# Exploring a minibinder for an ABM domain protein

The starting design is a 63-residue minibinder that rests two helices against an ABM domain-containing protein from a marine metagenome.

Target sequence: MSVMVTVEFPLQPGKRDEFIGLLREALKDTRAYDGNESVDTLVEHGDTSVLLIEKWQTAEHHKAYHQWRIDTGLGELIGPFVSGAPIVRYFDSNIA

Starting binder: SEEFYKALADLLRKLYKKGMAEIKKAYPEGSPEYDARMEALMDAYLRLMIAIMMAKREAKKQQ

Predicted starting complex, target first:
């Protein structure tokens, strides 16, 4: 069954719009990556973070994708914009 | 300087690759020990790289 993954990027002040521009390009590869089903981008009120809500076939698909991003320079790419490391969480869907 | 932060990032990348090779040598791929150590290494690498890039950007703003 699909899993939901959230990725929160805490941002440096004033970096939101430039970071969203970066994400717009980067997420093309995310949506094409094996196992990705969807990605939605949410901006927290007050411009302090950006939240990705992602759907993946399995947690293992996202972990492989995450490793690929780290191996190909994720830290260098996002470091100018963030105030800390992204927070990644995995959720199973449930009916409520 | 730009050269200093580049050298730090290059060093960190080399240490990350060496750490991956050591984990692969020490533990079977897919074992709980392999997974835990790889996750810790990747997390440390990402956090340190972000710190370097943040420091680099801050230094550039003061020029």
């Amino acid at each position: 069954m699909s899993v939901m993954v959230t990725v929160e990027f805490p941002l440096q002040p004033g970096k939101r719009d430039e970071f969203i521009g970066l994400l717009r390009e980067a997420l093309k590869d995310t949506r094409a990556y094996d196992g990705n089903e969807s990605v939605d981008t949410l901006v927290e009120h007050g411009d302090t973070s950006v939240l990705l809500i992602e759907k993946w076939q399995t947690a293992e698909h996202h972990k492989a994708y995450h490793q690929w991003r780290i191996d190909t320079g994720l830290g260098e790419l996002i470091g100018p914009f963030v105030s800390g490391a992204p927070i990644v969480r995995y959720f199973d869907s449930n009916i409520a | 300087s730009e050269e200093f932060y580049k050298a730090l990032a290059d060093l960190l990348r080399k240490l990350y690759k060496k750490g991956m090779a050591e984990i692969k040598k020490a533990y079977p791929e897919g074992s709980p020990e392999y997974d835990a150590r790889m996750e810790a290494l990747m997390d440390a690498y990402l956090r340190l790289m972000i710190a370097i890039m943040m420091a680099k950007r801050e230094a550039k703003k003061q020029q």

The binder's second helix lays a mostly hydrophobic strip, from Met42 to Met54, along a helical stretch of the target and the following loop. On its first helix, Arg13 forms a salt bridge with target Glu76, and Tyr16 hydrogen-bonds to target Asp71.

All structures and outcomes here are computed, and none comes from an experiment. Each mutant is built on and compared with the best design so far, called the template. Replacements are always in the binder.

## 1. Arg13→Lys and Met53→Tyr

Q: Arg13 pairs with target Glu76, and Met53 lies against Glu76 and Gly79. Does this mutant retain less predicted affinity than the template?

A: Yes, it retains less. Lys13 only grazes target Glu76, while Tyr53 contacts Gly79 and Pro80. Losing the salt bridge may contribute, though either replacement could be responsible.

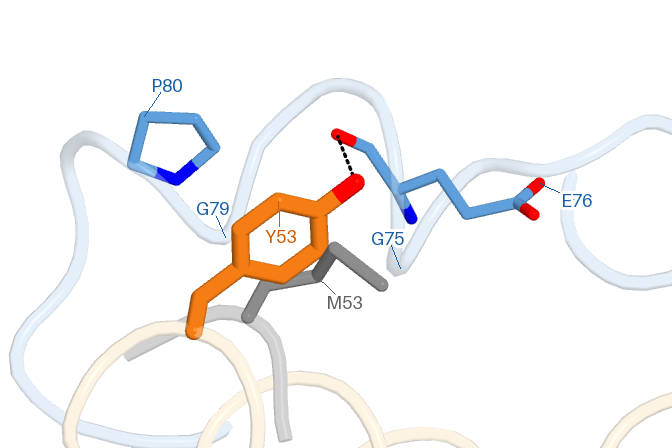
Met53→Tyr, with the old side chain gray, the new one orange, and target Glu76, Gly79 and Pro80 blue. Dashes in these pictures mark polar contacts in a single prediction; the text goes by what most predictions agree on, which may be fewer bonds.

## 2. Arg13→Gln and Met42→Phe

Q: Arg13 bridges to target Glu76, and Met42 rests on target Gln67 and Ile70. Tighter or looser binding after replacing both?

A: Far looser, by prediction, with no reliable pose. Glutamine cannot form a salt bridge, and rigid phenylalanine may fit poorly where methionine could bend.

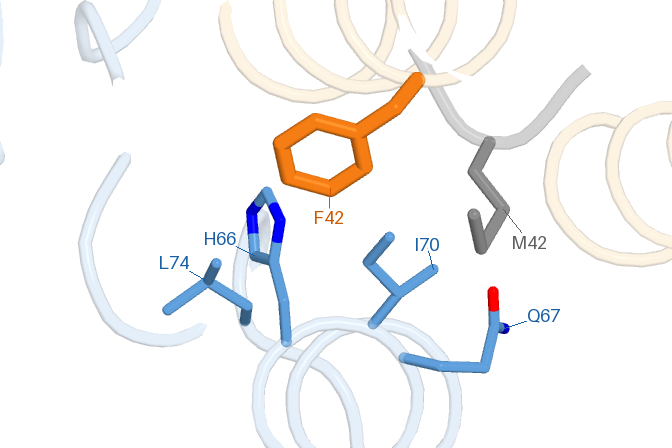
Met42→Phe beside target His66, Gln67, Ile70 and Leu74.

## 3. Arg13→Asp and Arg57→Lys

Q: Arg13 faces the negative target Glu76, and Arg57 the positive target Lys15. True or false: these replacements strengthen binding?

A: False; predicted binding weakens. Asp13 probably turns attraction to target Glu76 into repulsion. Lys57 touches target Pro80 but remains near the like charge of Lys15.

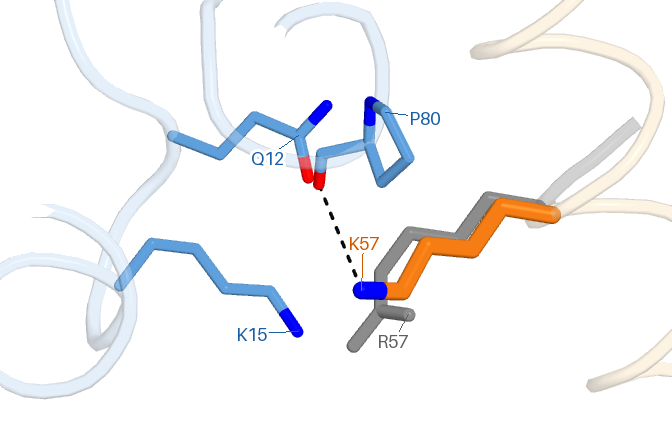
Arg57→Lys beside target Gln12, Lys15 and Pro80.

## 4. Arg47→Tyr

Q: Arg47 leans on Ala85 in the target's loop. What is the call on tyrosine: keep, cut or indifferent?

A: Cut; modelled binding worsens, and the binder's placement becomes uncertain. Arginine's flexible chain may follow the loop better than a stiff ring can.

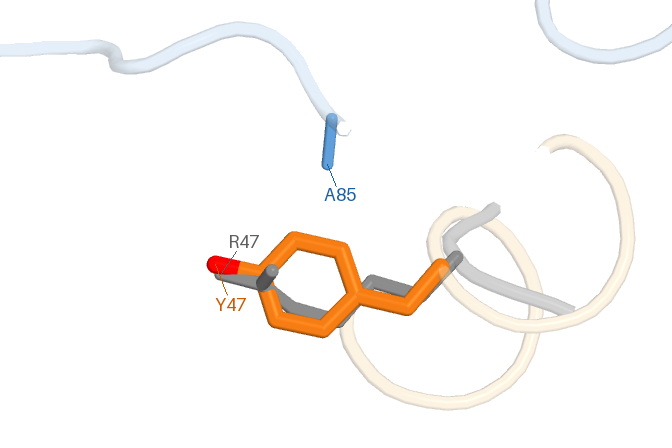
Arg47→Tyr beside target Ala85.

## 5. Arg13→Tyr and Met49→Ile

Q: Arg13 pairs with target Glu76, and Met49 covers target Gly75 and Glu76. Does this mutant retain less predicted affinity?

A: No, it holds more and becomes the template. Tyr13 packs against target Asp71 and hydrogen-bonds to its backbone, while Ile49 keeps methionine's partners. Binder Tyr16 and Met20 gain packing on target Asp71 and Gln67, respectively. The first helix seems better seated, though neither replacement can take sole credit.

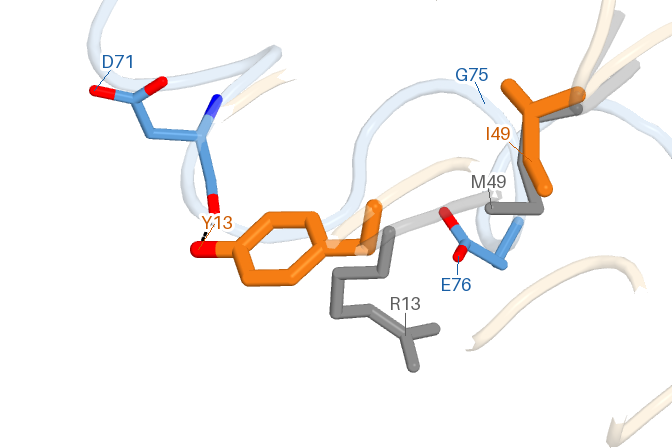
Arg13→Tyr and Met49→Ile with target Asp71, Gly75 and Glu76.

## 6. Lys17→Phe and Arg57→Lys

Q: Lys17 brushes target Asp71, and Arg57 hydrogen-bonds to target Gln12. Tighter or looser after these replacements?

A: Much looser in the prediction, which finds no dependable pose. Phenylalanine removes a positive charge near an acidic residue, and lysine may not reproduce arginine's hydrogen bond.

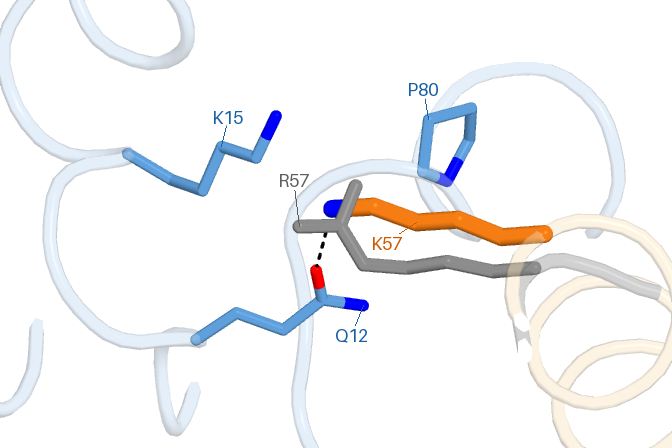
Arg57→Lys near target Gln12, Lys15 and Pro80.

## 7. Ile50→Asn and Arg57→Phe

Q: Ile50 nestles among target Ile78, Val82, Gly84 and Ala85, while Arg57 bonds to target Gln12. True or false: this pair strengthens binding?

A: False; computed binding is far weaker, with no convincing pose. Polar asparagine probably suits the hydrophobic patch poorly, and phenylalanine's side chain cannot supply the hydrogen bond.

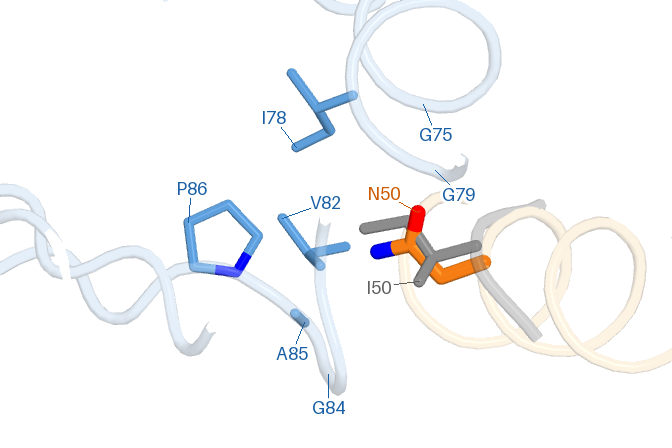
Ile50→Asn laid onto the template's pose, among target Ile78, Val82, Gly84 and Ala85.

## 8. Tyr13→His and Met42→Lys

Q: Tyr13 bonds to the backbone of target Asp71, and Met42 lies on target Gln67 and Ile70. Keep, cut or indifferent?

A: Cut; predicted binding worsens. The shorter His13 hardly reaches target Asp71. Lys42 keeps methionine's partners, but binder Met20 and Leu46 lose their packing on them, suggesting a looser fit.

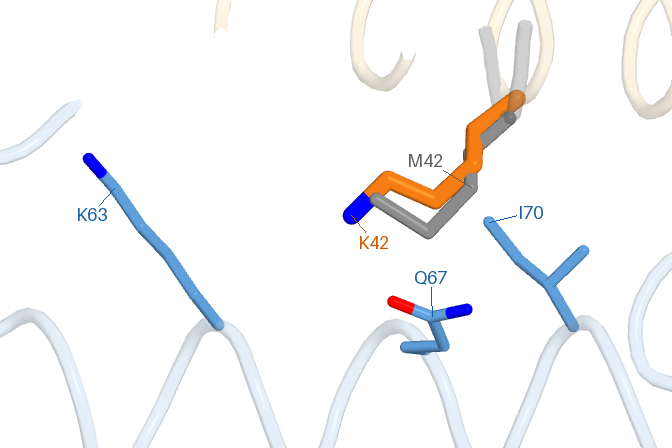
Met42→Lys beside target Lys63, Gln67 and Ile70.

## 9. Met42→His

Q: Met42 sits against target Gln67 and Ile70. Does the histidine mutant retain less predicted affinity?

A: Yes, far less, and no trustworthy pose emerges. In this template, a polar ring may be a poor substitute for methionine's flexible, hydrophobic chain.

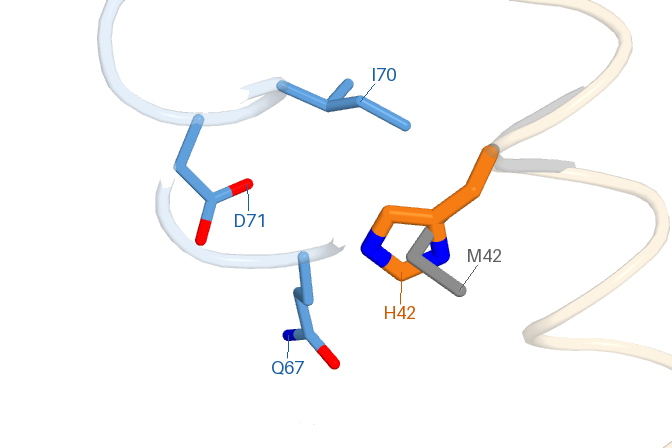
Met42→His laid onto the template's pose, near target Gln67, Ile70 and Asp71.

## 10. Met53→Gln and Met54→Lys

Q: Met53 touches target Glu76 and Gly79, and Met54 touches target Ser83. Tighter or looser after replacing both?

A: Tighter, by prediction, so both are carried forward. Gln53 stays on target Gly79, while Lys54 has no steady partner. Some contacts vanish, including binder Arg57's hydrogen bond to target Gln12, so contacts do not explain the gain. Polar residues may simply suit this edge of the interface.

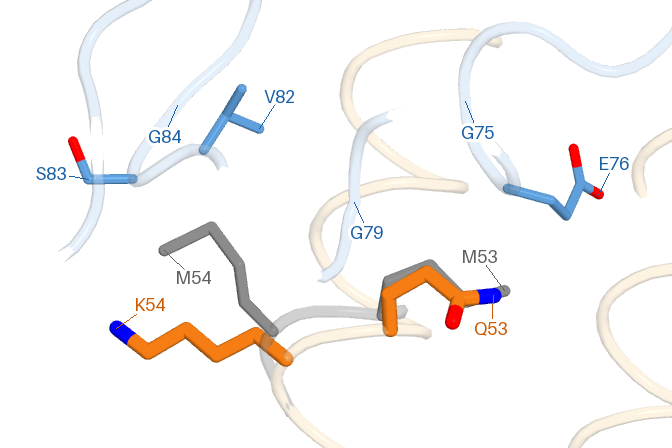
Met53→Gln and Met54→Lys with target Glu76, Gly79 and Ser83.

## 11. Ala9→Leu and Met42→His

Q: Ala9 makes no lasting contact, while Met42 rests on target Gln67 and Ile70. True or false: this pair strengthens binding?

A: False; modelled binding weakens. Leu9 finds no partner, and His42 keeps methionine's. Binder Tyr13, Tyr16 and Lys17 each lose an interaction with target Asp71, which may account for the decline.

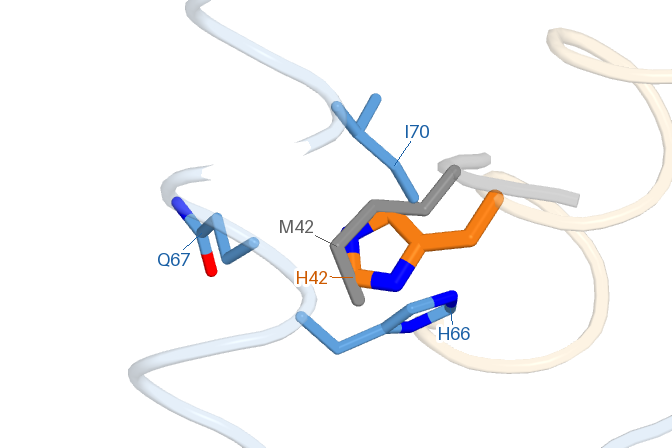
Met42→His beside target His66, Gln67 and Ile70.

## 12. Ile49→Met and Ile50→Val

Q: Ile49 covers target Gly75 and Glu76, and Ile50 meets target Val82, Gly84 and Ala85. Keep, cut or indifferent?

A: Cut; predicted binding worsens sharply. Met49 loses target Gly75, and the smaller Val50 loses Ala85. Binder Tyr13 and Lys17 also give up their bonds to target Asp71. A new salt bridge from binder Glu39 to target Lys63 apparently cannot compensate.

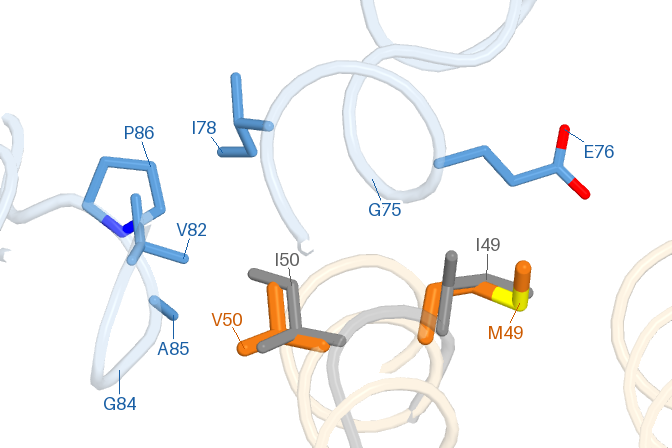
Ile49→Met and Ile50→Val with target Gly75, Glu76, Val82, Gly84 and Ala85.

## 13. Asp35→Lys and Met42→His

Q: Asp35 has no stable target contact, and Met42 lies on target Gln67 and Ile70. Does this mutant retain less predicted affinity?

A: No, it holds more and becomes the template. His42 keeps methionine's partners, binder Glu39 gains a salt bridge to target Lys63, and Leu46 regains target Ile70, although binder Tyr13 and Tyr16 lose contacts.

Lys35 has no steady partner, but reversing that charge may help indirectly. Since the earlier His42 mutants fare worse, histidine's effect seems to depend on its surroundings.

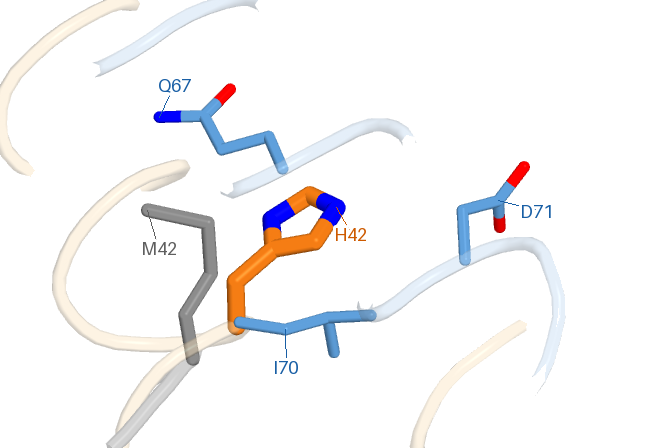
Met42→His near target Gln67, Ile70 and Asp71.

## 14. Met38→Asn and Leu46→Trp

Q: Met38 skims target Gln67, while Leu46 sits among target Ile70, Leu74 and Pro86. Tighter or looser after these replacements?

A: Far looser in the model, and the pose shifts. Asn38 has no steady contact, and Trp46 leaves target Ile70 to reach Gly75, Ile78 and Ala85. Binder Tyr16 loses its hydrogen bond and Glu39 its salt bridge. Tryptophan's bulk plausibly pushes the binder out of position.

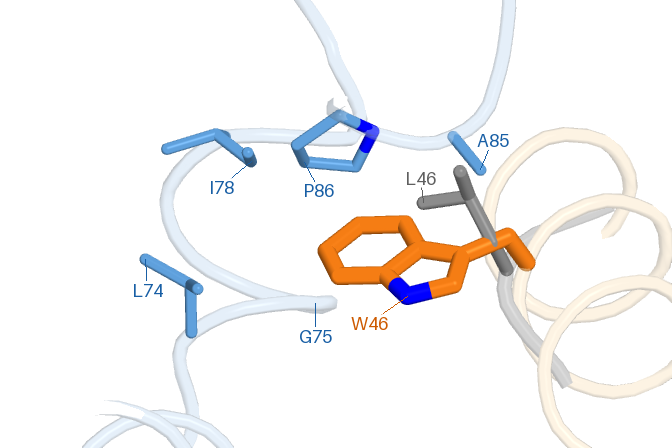
Leu46→Trp with the template laid onto the mutant's pose, among target Leu74, Ile78, Ala85 and Pro86.

## 15. His42→Tyr

Q: His42 contacts target Gln67 and Ile70. True or false: tyrosine strengthens binding?

A: False; predicted binding weakens. Tyr42 adds contact with target His66 and a hydrogen bond to the backbone of target Lys63, but binder Arg47 loses target Ala85. The larger ring may gain locally at the expense of the fit farther along the helix.

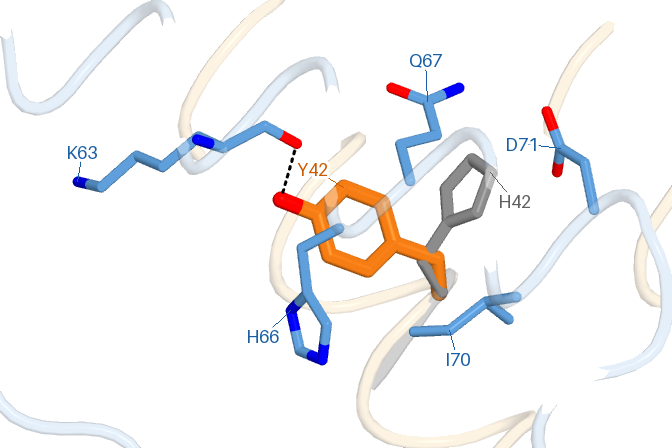
His42→Tyr beside target Lys63, His66, Gln67 and Ile70.

## 16. Tyr45→Leu and Lys54→Tyr

Q: Tyr45 rests on target Ile70 and hydrogen-bonds to Glu76, while Lys54 scarcely meets target Ser83. Keep, cut or indifferent?

A: Cut; computed binding is much worse, with no reliable placement. Losing Tyr45's ring and hydroxyl is a plausible cause, though Tyr54 may share the blame.

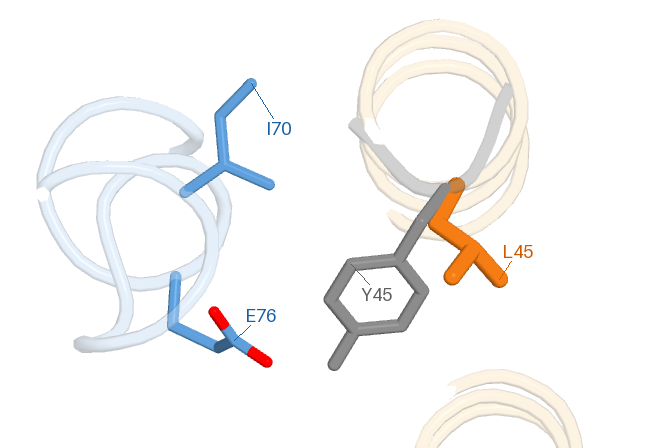
Tyr45→Leu laid onto the template's pose, beside target Ile70 and Glu76.

## 17. Met38→Ser

Q: Met38 only grazes target Gln67. Does the serine mutant retain less predicted affinity?

A: Yes, it retains less. Ser38 makes the same glancing contact. Binder Tyr16 gains packing on target Asp71, while Arg57 loses a hydrogen bond to the backbone of target Val82. These contacts offer no clear explanation, but serine's lower helix propensity may matter.

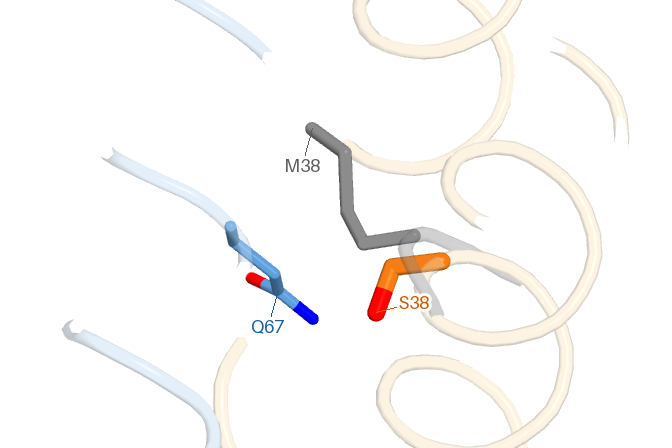
Met38→Ser beside target Gln67.

## 18. Tyr13→Arg

Q: In this template, Tyr13 no longer has a steady target contact. Tighter or looser with arginine?

A: Tighter, by prediction, and the replacement stays. Arg13 forms a salt bridge with target Asp71 and hydrogen-bonds to its backbone, while binder Tyr16 regains packing there. The restored arginine has a different partner than at the start, and probably helps by anchoring the first helix.

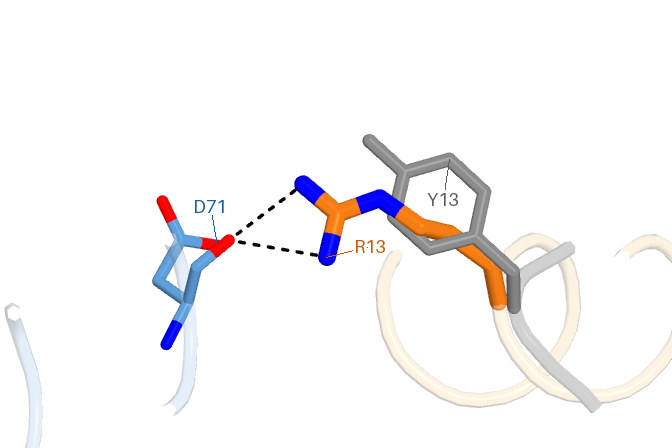
Tyr13→Arg beside target Asp71.

## What this target wants

Mutant 18 is the best design overall, with a confidently modelled interface and far better predicted binding than the start. It carries Asp35→Lys, Met42→His, Met49→Ile, Met53→Gln and Met54→Lys.

Final binder: SEEFYKALADLLRKLYKKGMAEIKKAYPEGSPEYKARMEALHDAYLRLIIAIQKAKREAKKQQ

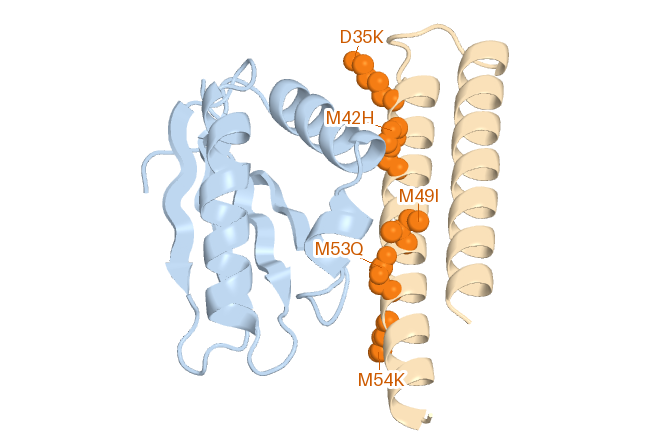
The final complex, with the target pale blue, the binder pale orange and side chains that differ from the start as orange spheres.

The predictions favor positive charges and hydrogen-bond donors around target Asp71, supplied by binder Arg13, Tyr16 and Lys17. They also favor a closely fitted hydrophobic center: Tyr45 on target Ile70, Leu46 among target Ile70, Leu74 and Pro86, Ile49 over target Gly75 and Glu76, and Ile50 against target Ile78, Val82, Gly84 and Ala85.

At the edges, they favor polar, mostly flexible side chains: Glu39 opposite target Lys63, Arg47 on target Ala85, Arg57 by target Gln12 and Gly79, and the binder's Gln53 and Lys54 together. Binder position 42 depends on context, with histidine favored only in designs that also carry Lys35.

The clearest things to avoid, each tested alone, are tyrosine at binder position 42 or 47 and serine at 38. Paired replacements also caution against negative charge at 13, extra bulk at 46, a smaller or polar residue at 50, and removing Lys17, Tyr45 or Arg57.